An arginine stands out from one helix of this DNA-packaging protein from Bacillaceae, flanked on either side by a methionine one turn away. That helix is the centre of the site for a nanobody, which we follow through a ranked series of variants. Structures and outcomes alike are computed, with binding predicted from a model's assessment of the interface rather than measured.

The target sequence: MQVKEIKEYLRIEHDEDDSYLEMLVVRAKMYIRNGVGKLDDDNELFKMAITVLVGHWYDNRELSRIGNNSYSIPHSFEAIIQQLRYCYVGVDAE

The starting nanobody: EVQLVESGGGLVQPGRSLTLSCAASGSGFETDLFGWYRQAPGKQRELVAAILIEDTEYADSVKGRFTISRDNAKNSIYLQMNSLRPEDTALYYCARQPNENIPEFYWGQGTQVTVSS

Here is the predicted structure of the unmutated complex.
Amino acid sequence: MQVKEIKEYLRIEHDEDDSYLEMLVVRAKMYIRNGVGKLDDDNELFKMAITVLVGHWYDNRELSRIGNNSYSIPHSFEAIIQQLRYCYVGVDAE
Amino acid sequence: EVQLVESGGGLVQPGRSLTLSCAASGSGFETDLFGWYRQAPGKQRELVAAILIEDTEYADSVKGRFTISRDNAKNSIYLQMNSLRPEDTALYYCARQPNENIPEFYWGQGTQVTVSS
């Protein structure tokens, strides 16, 4: 998943945070891989999980910069991770 | 306070190797995300390699040639660069992103790598 795709989703129209976003994407991939046991970049649920997590961290950083309250990690992200764990790591086959 | 100090850069001939080091201070080293970025003259800064715990990621342009590693006892991150090419010439930066809900982003000052005959 590329920074350009993330910027389109988040409606970011400048290049000033490209390095930050690049590292957030890597962080999200690593977080998902550690939580699920694998990562499939072509799978839409994995793409969604990356996008949600990167968007969450990026929005929280912007809110923190201007002194607003932070958001909790979305329940939808936690549900996506649990679904990926059970669907791709051995729901019935353990 | 978070500080990152890169070292190990220099002038090398194509095909040779270099090892870059990044000394990090502050708590959270073992669980923080670290990366190496590089910026060639007139180019945008690009991520070269990243490491979190034992998991690593590499840019396609350096896969098989560069290896990122870390030493928790020394609070240090390394980039082993093999089979260096002229296009690897750049200012190399160590980057750190703490494992927090609002991940900040810290850079070192950079160390220059020049690959030239």

Residues are numbered sequentially along each chain, with no antibody scheme. The arginine is target R27, and its methionines are M23 and M30. Binder L33, in CDR1, lies against all three. From CDR2, D55 and E57 form salt bridges with target R33, while CDR3 hydrogen-bonds to target R27 and reaches across to target W57 and R61. Each variant is built on the current lead, the best design so far, and compared with it.

What does T56->A do in the binder's CDR2? The mutation is predicted to be neutral, and the starting design remains the current lead. Threonine only grazes target M30, as does alanine. A few contacts shift elsewhere, but the threonine's hydroxyl and methyl groups seem to contribute little.

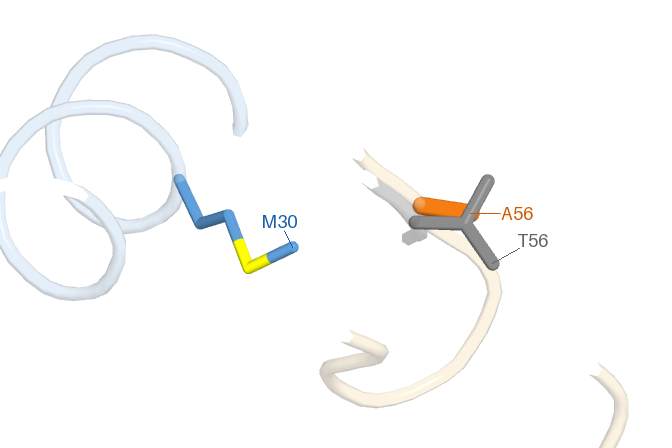
T56->A beside target M30, with the old side chain in gray, the new one in orange and target residues in blue. Here and below, any dashes link polar atoms that lie close in one sampled model; the text goes by what most predictions agree on, which may be fewer bonds.

What if bulk moves within CDR2, through A50->L and L52->A? The pair is predicted to weaken binding sharply. Binder A50 sits just within reach of target V26 and M30, and L52 rests on that same methionine. The variant has no reliable bound position. A leucine at 50 may crowd the helix, or shortening 52 may remove useful packing, and the two effects cannot be separated here.

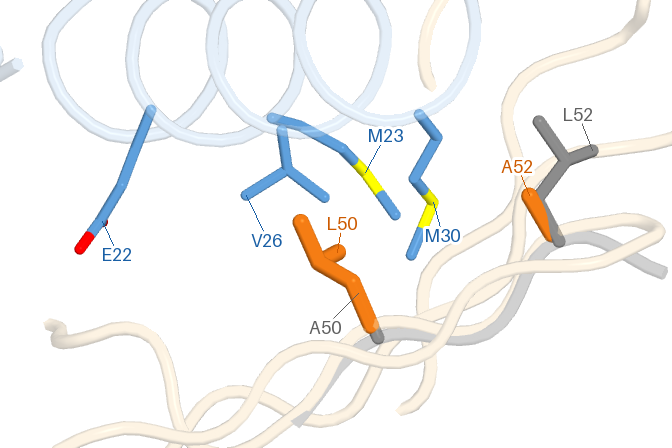
A50->L and L52->A laid onto the earlier pose, with target E22, M23, V26 and M30.

How does the nanobody fare with L33->D, E57->K and F105->M? This combination is predicted to be deleterious. The model cannot place it with confidence, so the old contacts are our only guide. Aspartate would put a charge between the target's methionines, and lysine would face target R33 with a like charge. Methionine replaces a ring that covers target S19, Y20 and M23. Any of these could contribute.

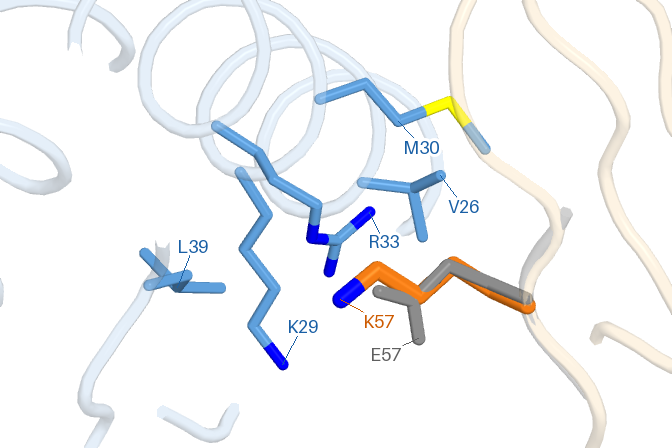
E57->K laid onto the earlier pose, among target V26, K29, M30, R33 and L39.

What about two aromatic residues in CDR2, A50->W and E57->Y? They are predicted to impair binding severely, and no dependable complex emerges. Tryptophan needs far more room than alanine beside target V26, and tyrosine cannot reproduce the salt bridge to target R33. Crowding and a lost charge pair are both plausible causes.

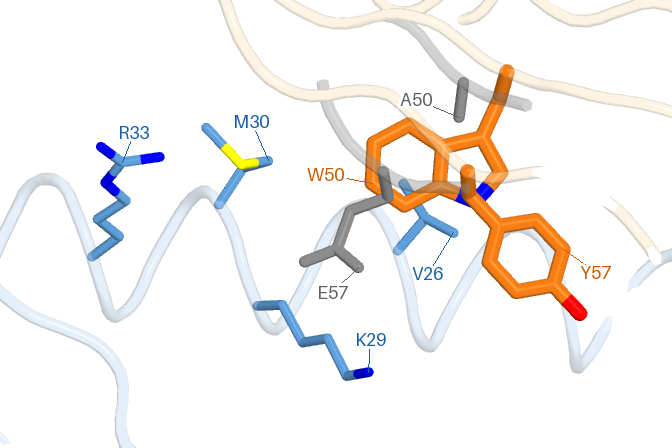
A50->W and E57->Y with target V26, K29, M30 and R33.

Where do L33->R, F34->Y and E57->M take the binder? The variant is predicted to be strongly deleterious. Its placement is uncertain, but an arginine in the leucine's spot would bring positive charge close to target R27, and methionine gives up the salt bridge at binder position 57. Binder F34 only brushes target M23, so its contacts say little about its part.

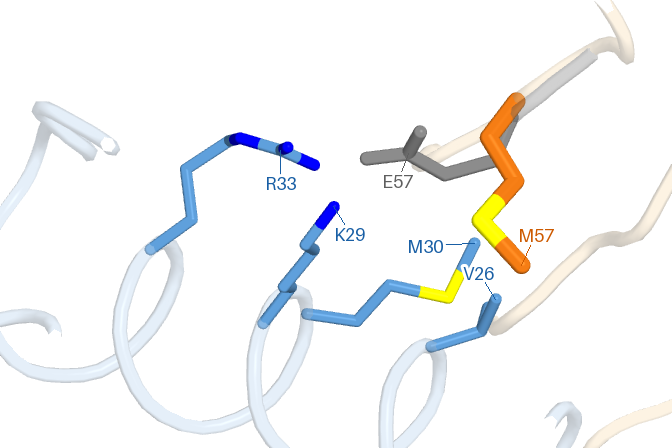
E57->M laid onto the earlier pose, near target V26, K29, M30 and R33.

What happens when A50->Y joins I102->Y and E104->Q in CDR3? Together they are predicted to weaken binding greatly, and the model settles on no clear arrangement. In the current lead, I102 lies against target N60, R61 and S64, while E104 skims target R61. Every variant so far that enlarges binder A50 fares badly, which suggests limited room there, although each carries other mutations too.

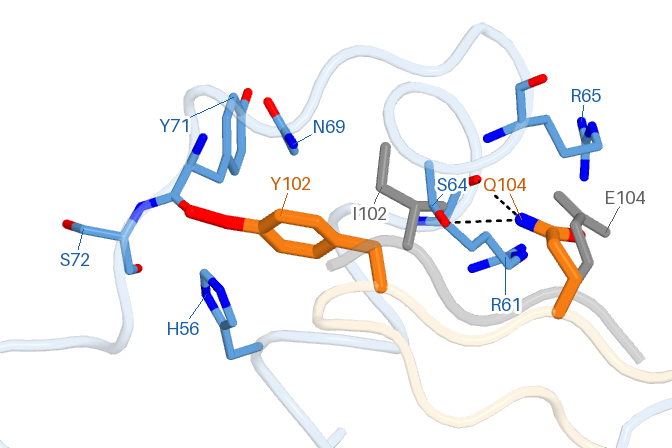
I102->Y and E104->Q, with target residues including R61, S64, R65 and Y71.

And E104->Q by itself? It is predicted to leave binding essentially unchanged and is not kept. The faint contact with target R61 disappears, while binder N101 and I102 pick up target Y71. The charge at 104 looks dispensable, which points to one or both tyrosines as the trouble in the previous variant.

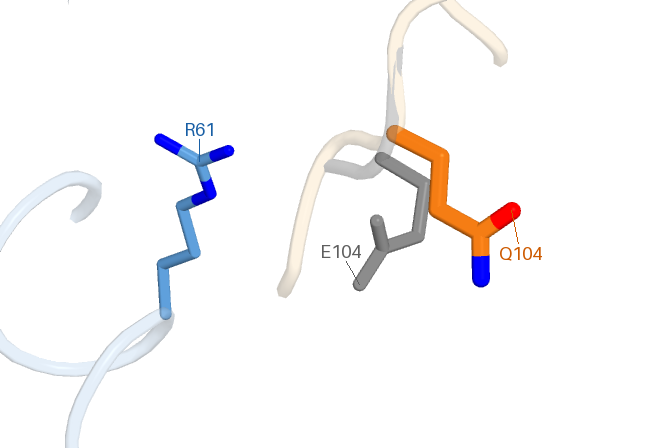
E104->Q beside target R61.

How does CDR1 respond to L33->P and F34->H? These mutations are predicted to impair binding. With no trustworthy structure of the complex, we can only infer why. Proline lacks leucine's reach toward target M23, R27 and M30 and also constrains the backbone, while histidine could alter how the loop is supported.

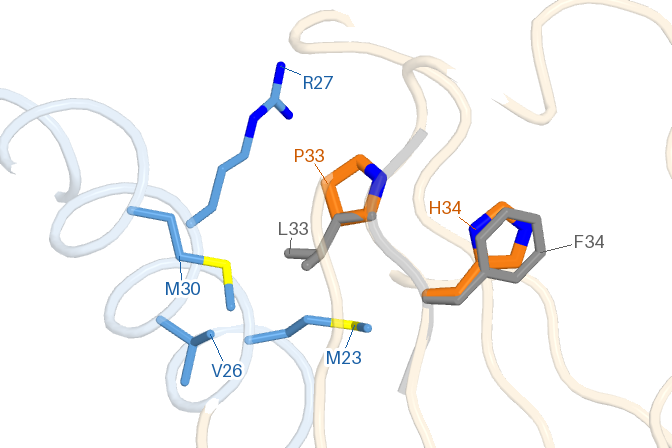
L33->P and F34->H laid onto the earlier pose, facing target M23, V26, R27 and M30.

What comes of pairing E57->Q with P103->Y? The pair is predicted to improve binding and becomes the current lead. Binder Q57 touches target V26 and K29 but has no salt bridge. The larger change is in CDR3, where P103 lay against target R27 and W57 and made a backbone hydrogen bond to target Y20.

Binder I102 now takes over those contacts, and Y103 spreads across target N60, R61, S64 and Y71. This rearrangement may let the loop cover the site better, though this variant alone cannot assign the gain to either mutation.

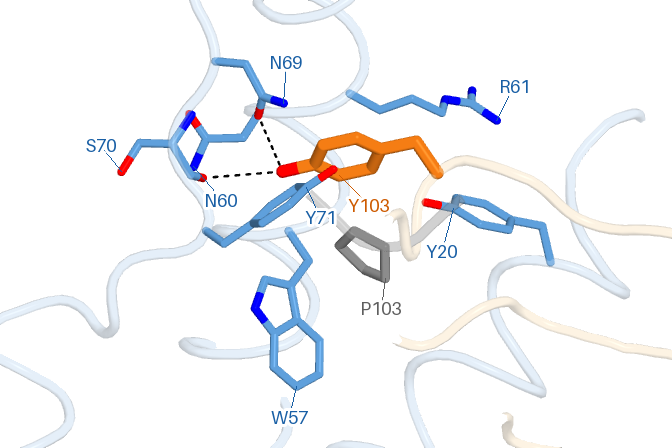
P103->Y, with target residues including Y20, W57, N60, R61 and Y71.

What do two tryptophans in CDR3, A95->W and Y103->W, bring? They are predicted to be highly deleterious. Binder W95 presses on target M23, which alanine hardly reached. W103 hydrogen-bonds to the backbone of target W57 and retains most of the tyrosine's partners.

Elsewhere, however, binder L33 loses target M23, binder Y37 no longer packs against target S19, and binder L47 loses its backbone hydrogen bond to target E22. The added bulk may make local contacts at the expense of the overall fit.

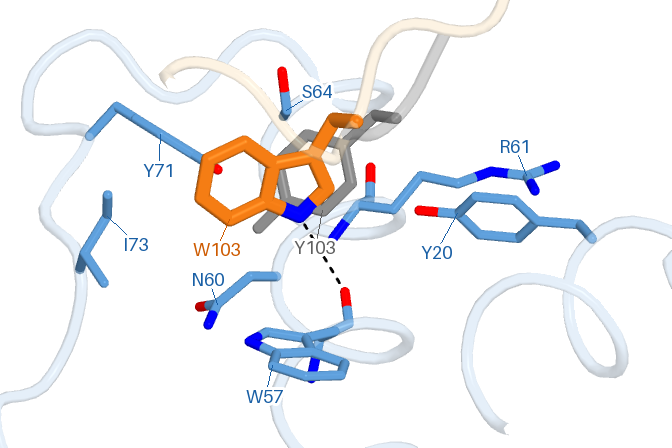
Y103->W, with target residues including W57, N60, R61, S64 and Y71.

How about I102->M with F105->W? This variant is predicted to weaken binding by a wide margin. Methionine still meets target R27 and W57, though the backbone hydrogen bond to target Y20 is gone. Tryptophan covers target S19, Y20 and M23 just as phenylalanine does. Such similar contacts do not readily explain so large a drop.

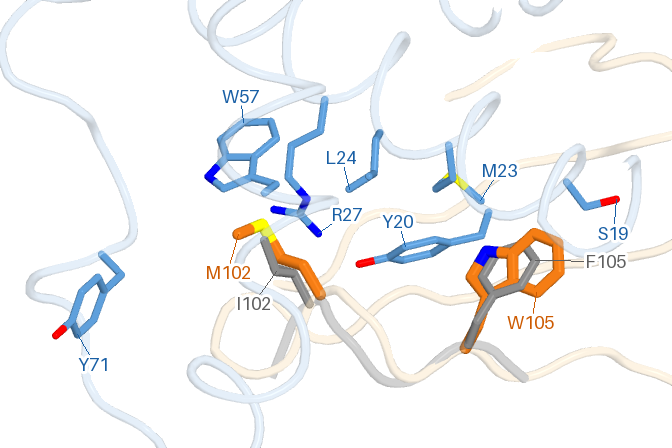
I102->M and F105->W, with target residues including S19, Y20, M23, R27 and W57.

What is the effect of L33->P alongside A95->V and I102->V? The trio is predicted to impair binding heavily, and its bound position is unresolved. In the current lead, L33 spans target M23, V26, R27 and M30, A95 just reaches target M23, and I102 sits against target R27 and W57. Proline at 33 is a suspect for the second time, but again it has company.

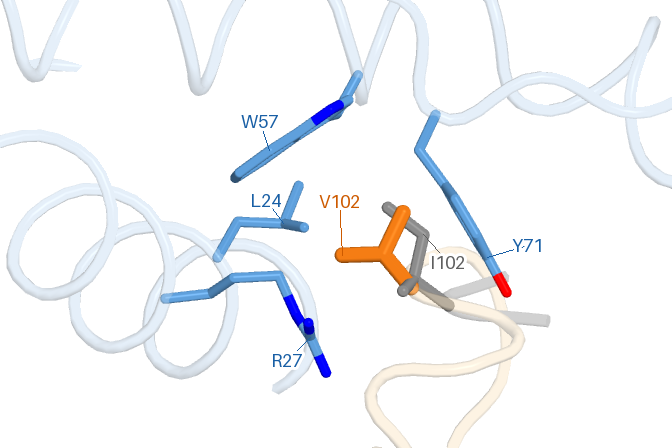
I102->V near target L24, R27, W57 and Y71.

What does returning to glutamate with Q57->E do? It is predicted to strengthen binding, and this variant becomes the current lead. Binder E57 lies along target V26 and M30 and regains its salt bridge with target R33. Glutamine and glutamate are nearly the same size, so charge is the likely reason. The current lead now differs from the start only by P103->Y, which shows that mutation is favorable on its own in the model.

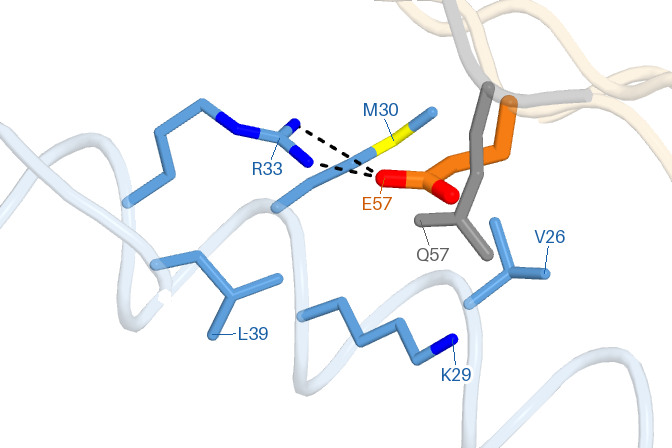
Q57->E among target V26, K29, M30, R33 and L39.

How does I102->V behave alone? The mutation is predicted to be neutral, so isoleucine stays. Valine preserves the backbone hydrogen bond to target Y20 and the packing against target R27 and W57, losing only target Y71. A slightly smaller branched side chain appears sufficient, and the earlier trio's drop more likely comes from L33->P, A95->V or both.

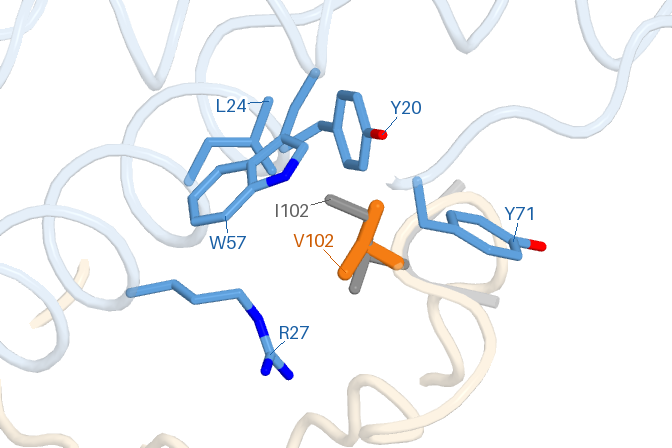
I102->V with target Y20, L24, R27, W57 and Y71.

What if CDR1 gains a ring through L33->Y? This single mutation is predicted to weaken binding drastically, leaving no convincing bound arrangement. Here the effect belongs to binder position 33 alone. Leucine fits among target M23, V26, R27 and M30, and a longer, rigid ring with a polar tip probably cannot occupy the same space.

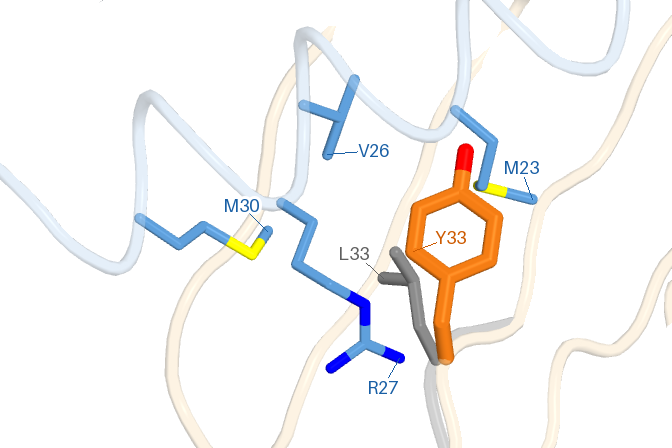
L33->Y laid onto the earlier pose, facing target M23, V26, R27 and M30.

What follows from L52->R, I53->E and Y103->G together? The combination is predicted to be beneficial, and all three mutations enter the current lead. Binder G103 gives up the tyrosine's packing against target W57, N60, R61 and S64, but its backbone hydrogen-bonds to target R61 and R65. Glycine's flexibility and lack of a side chain may let the loop approach those arginines.

In CDR2, R52 loses the leucine's contact with target M30 and sits near the like charge of target R27, which would ordinarily be unfavorable. Binder E53 makes no consistent contact with the target. Nearby, binder D55 gains a hydrogen bond to target N34, and binder E57 slips off target M30. None of the three mutations can be credited individually.

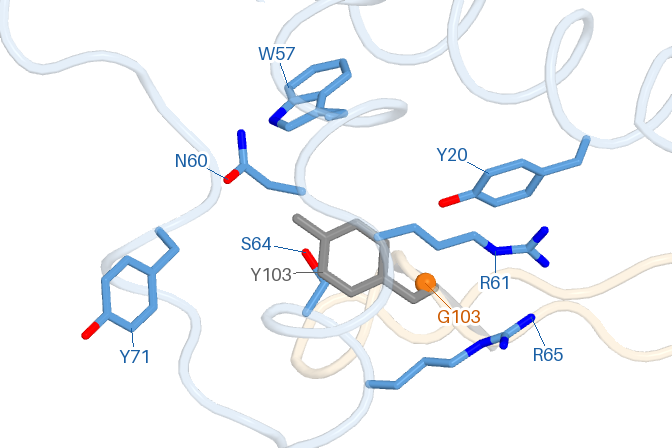
Y103->G, with target residues including W57, N60, R61, S64 and R65.

This variant is the best of the series. It differs from the start by L52->R, I53->E and P103->G and is predicted to bind far better, with moderate confidence in the modelled interface.

Its sequence: EVQLVESGGGLVQPGRSLTLSCAASGSGFETDLFGWYRQAPGKQRELVAAIREEDTEYADSVKGRFTISRDNAKNSIYLQMNSLRPEDTALYYCARQPNENIGEFYWGQGTQVTVSS

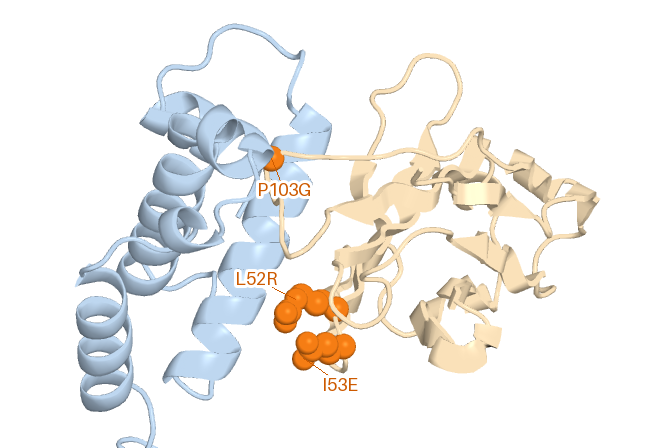
The whole final complex, with the target in pale blue, the binder in pale orange and the side chains that differ from the start as orange spheres.

So what does this target want from a binder? The predictions favor modestly sized hydrophobic side chains against the stripe formed by target M23, V26 and M30, with leucine at binder position 33 as the clearest case. Alanine looks preferable at binder positions 50 and 95, although larger residues appear there only in combinations. Binder F105, Y37 and W107 cover the end of the helix around target S19. Toward the other end, glutamate at binder position 57 is favored for its pairing with target R33.

In CDR3, the best model has Q97 and N99 hydrogen-bonding to target R27, and a branched residue at 102, either isoleucine or valine, suits the spot beside target R27 and W57. Binder position 103 has two workable options: a tyrosine that packs broadly or, alongside the CDR2 mutations, a glycine that bonds through its backbone. Binder positions 56 and 104 tolerate the mild changes tried. The predictions argue against a ring, a charge or a proline at binder position 33, against removing the negative charge at 57, and against adding bulk along the central helix, even when it brings new contacts.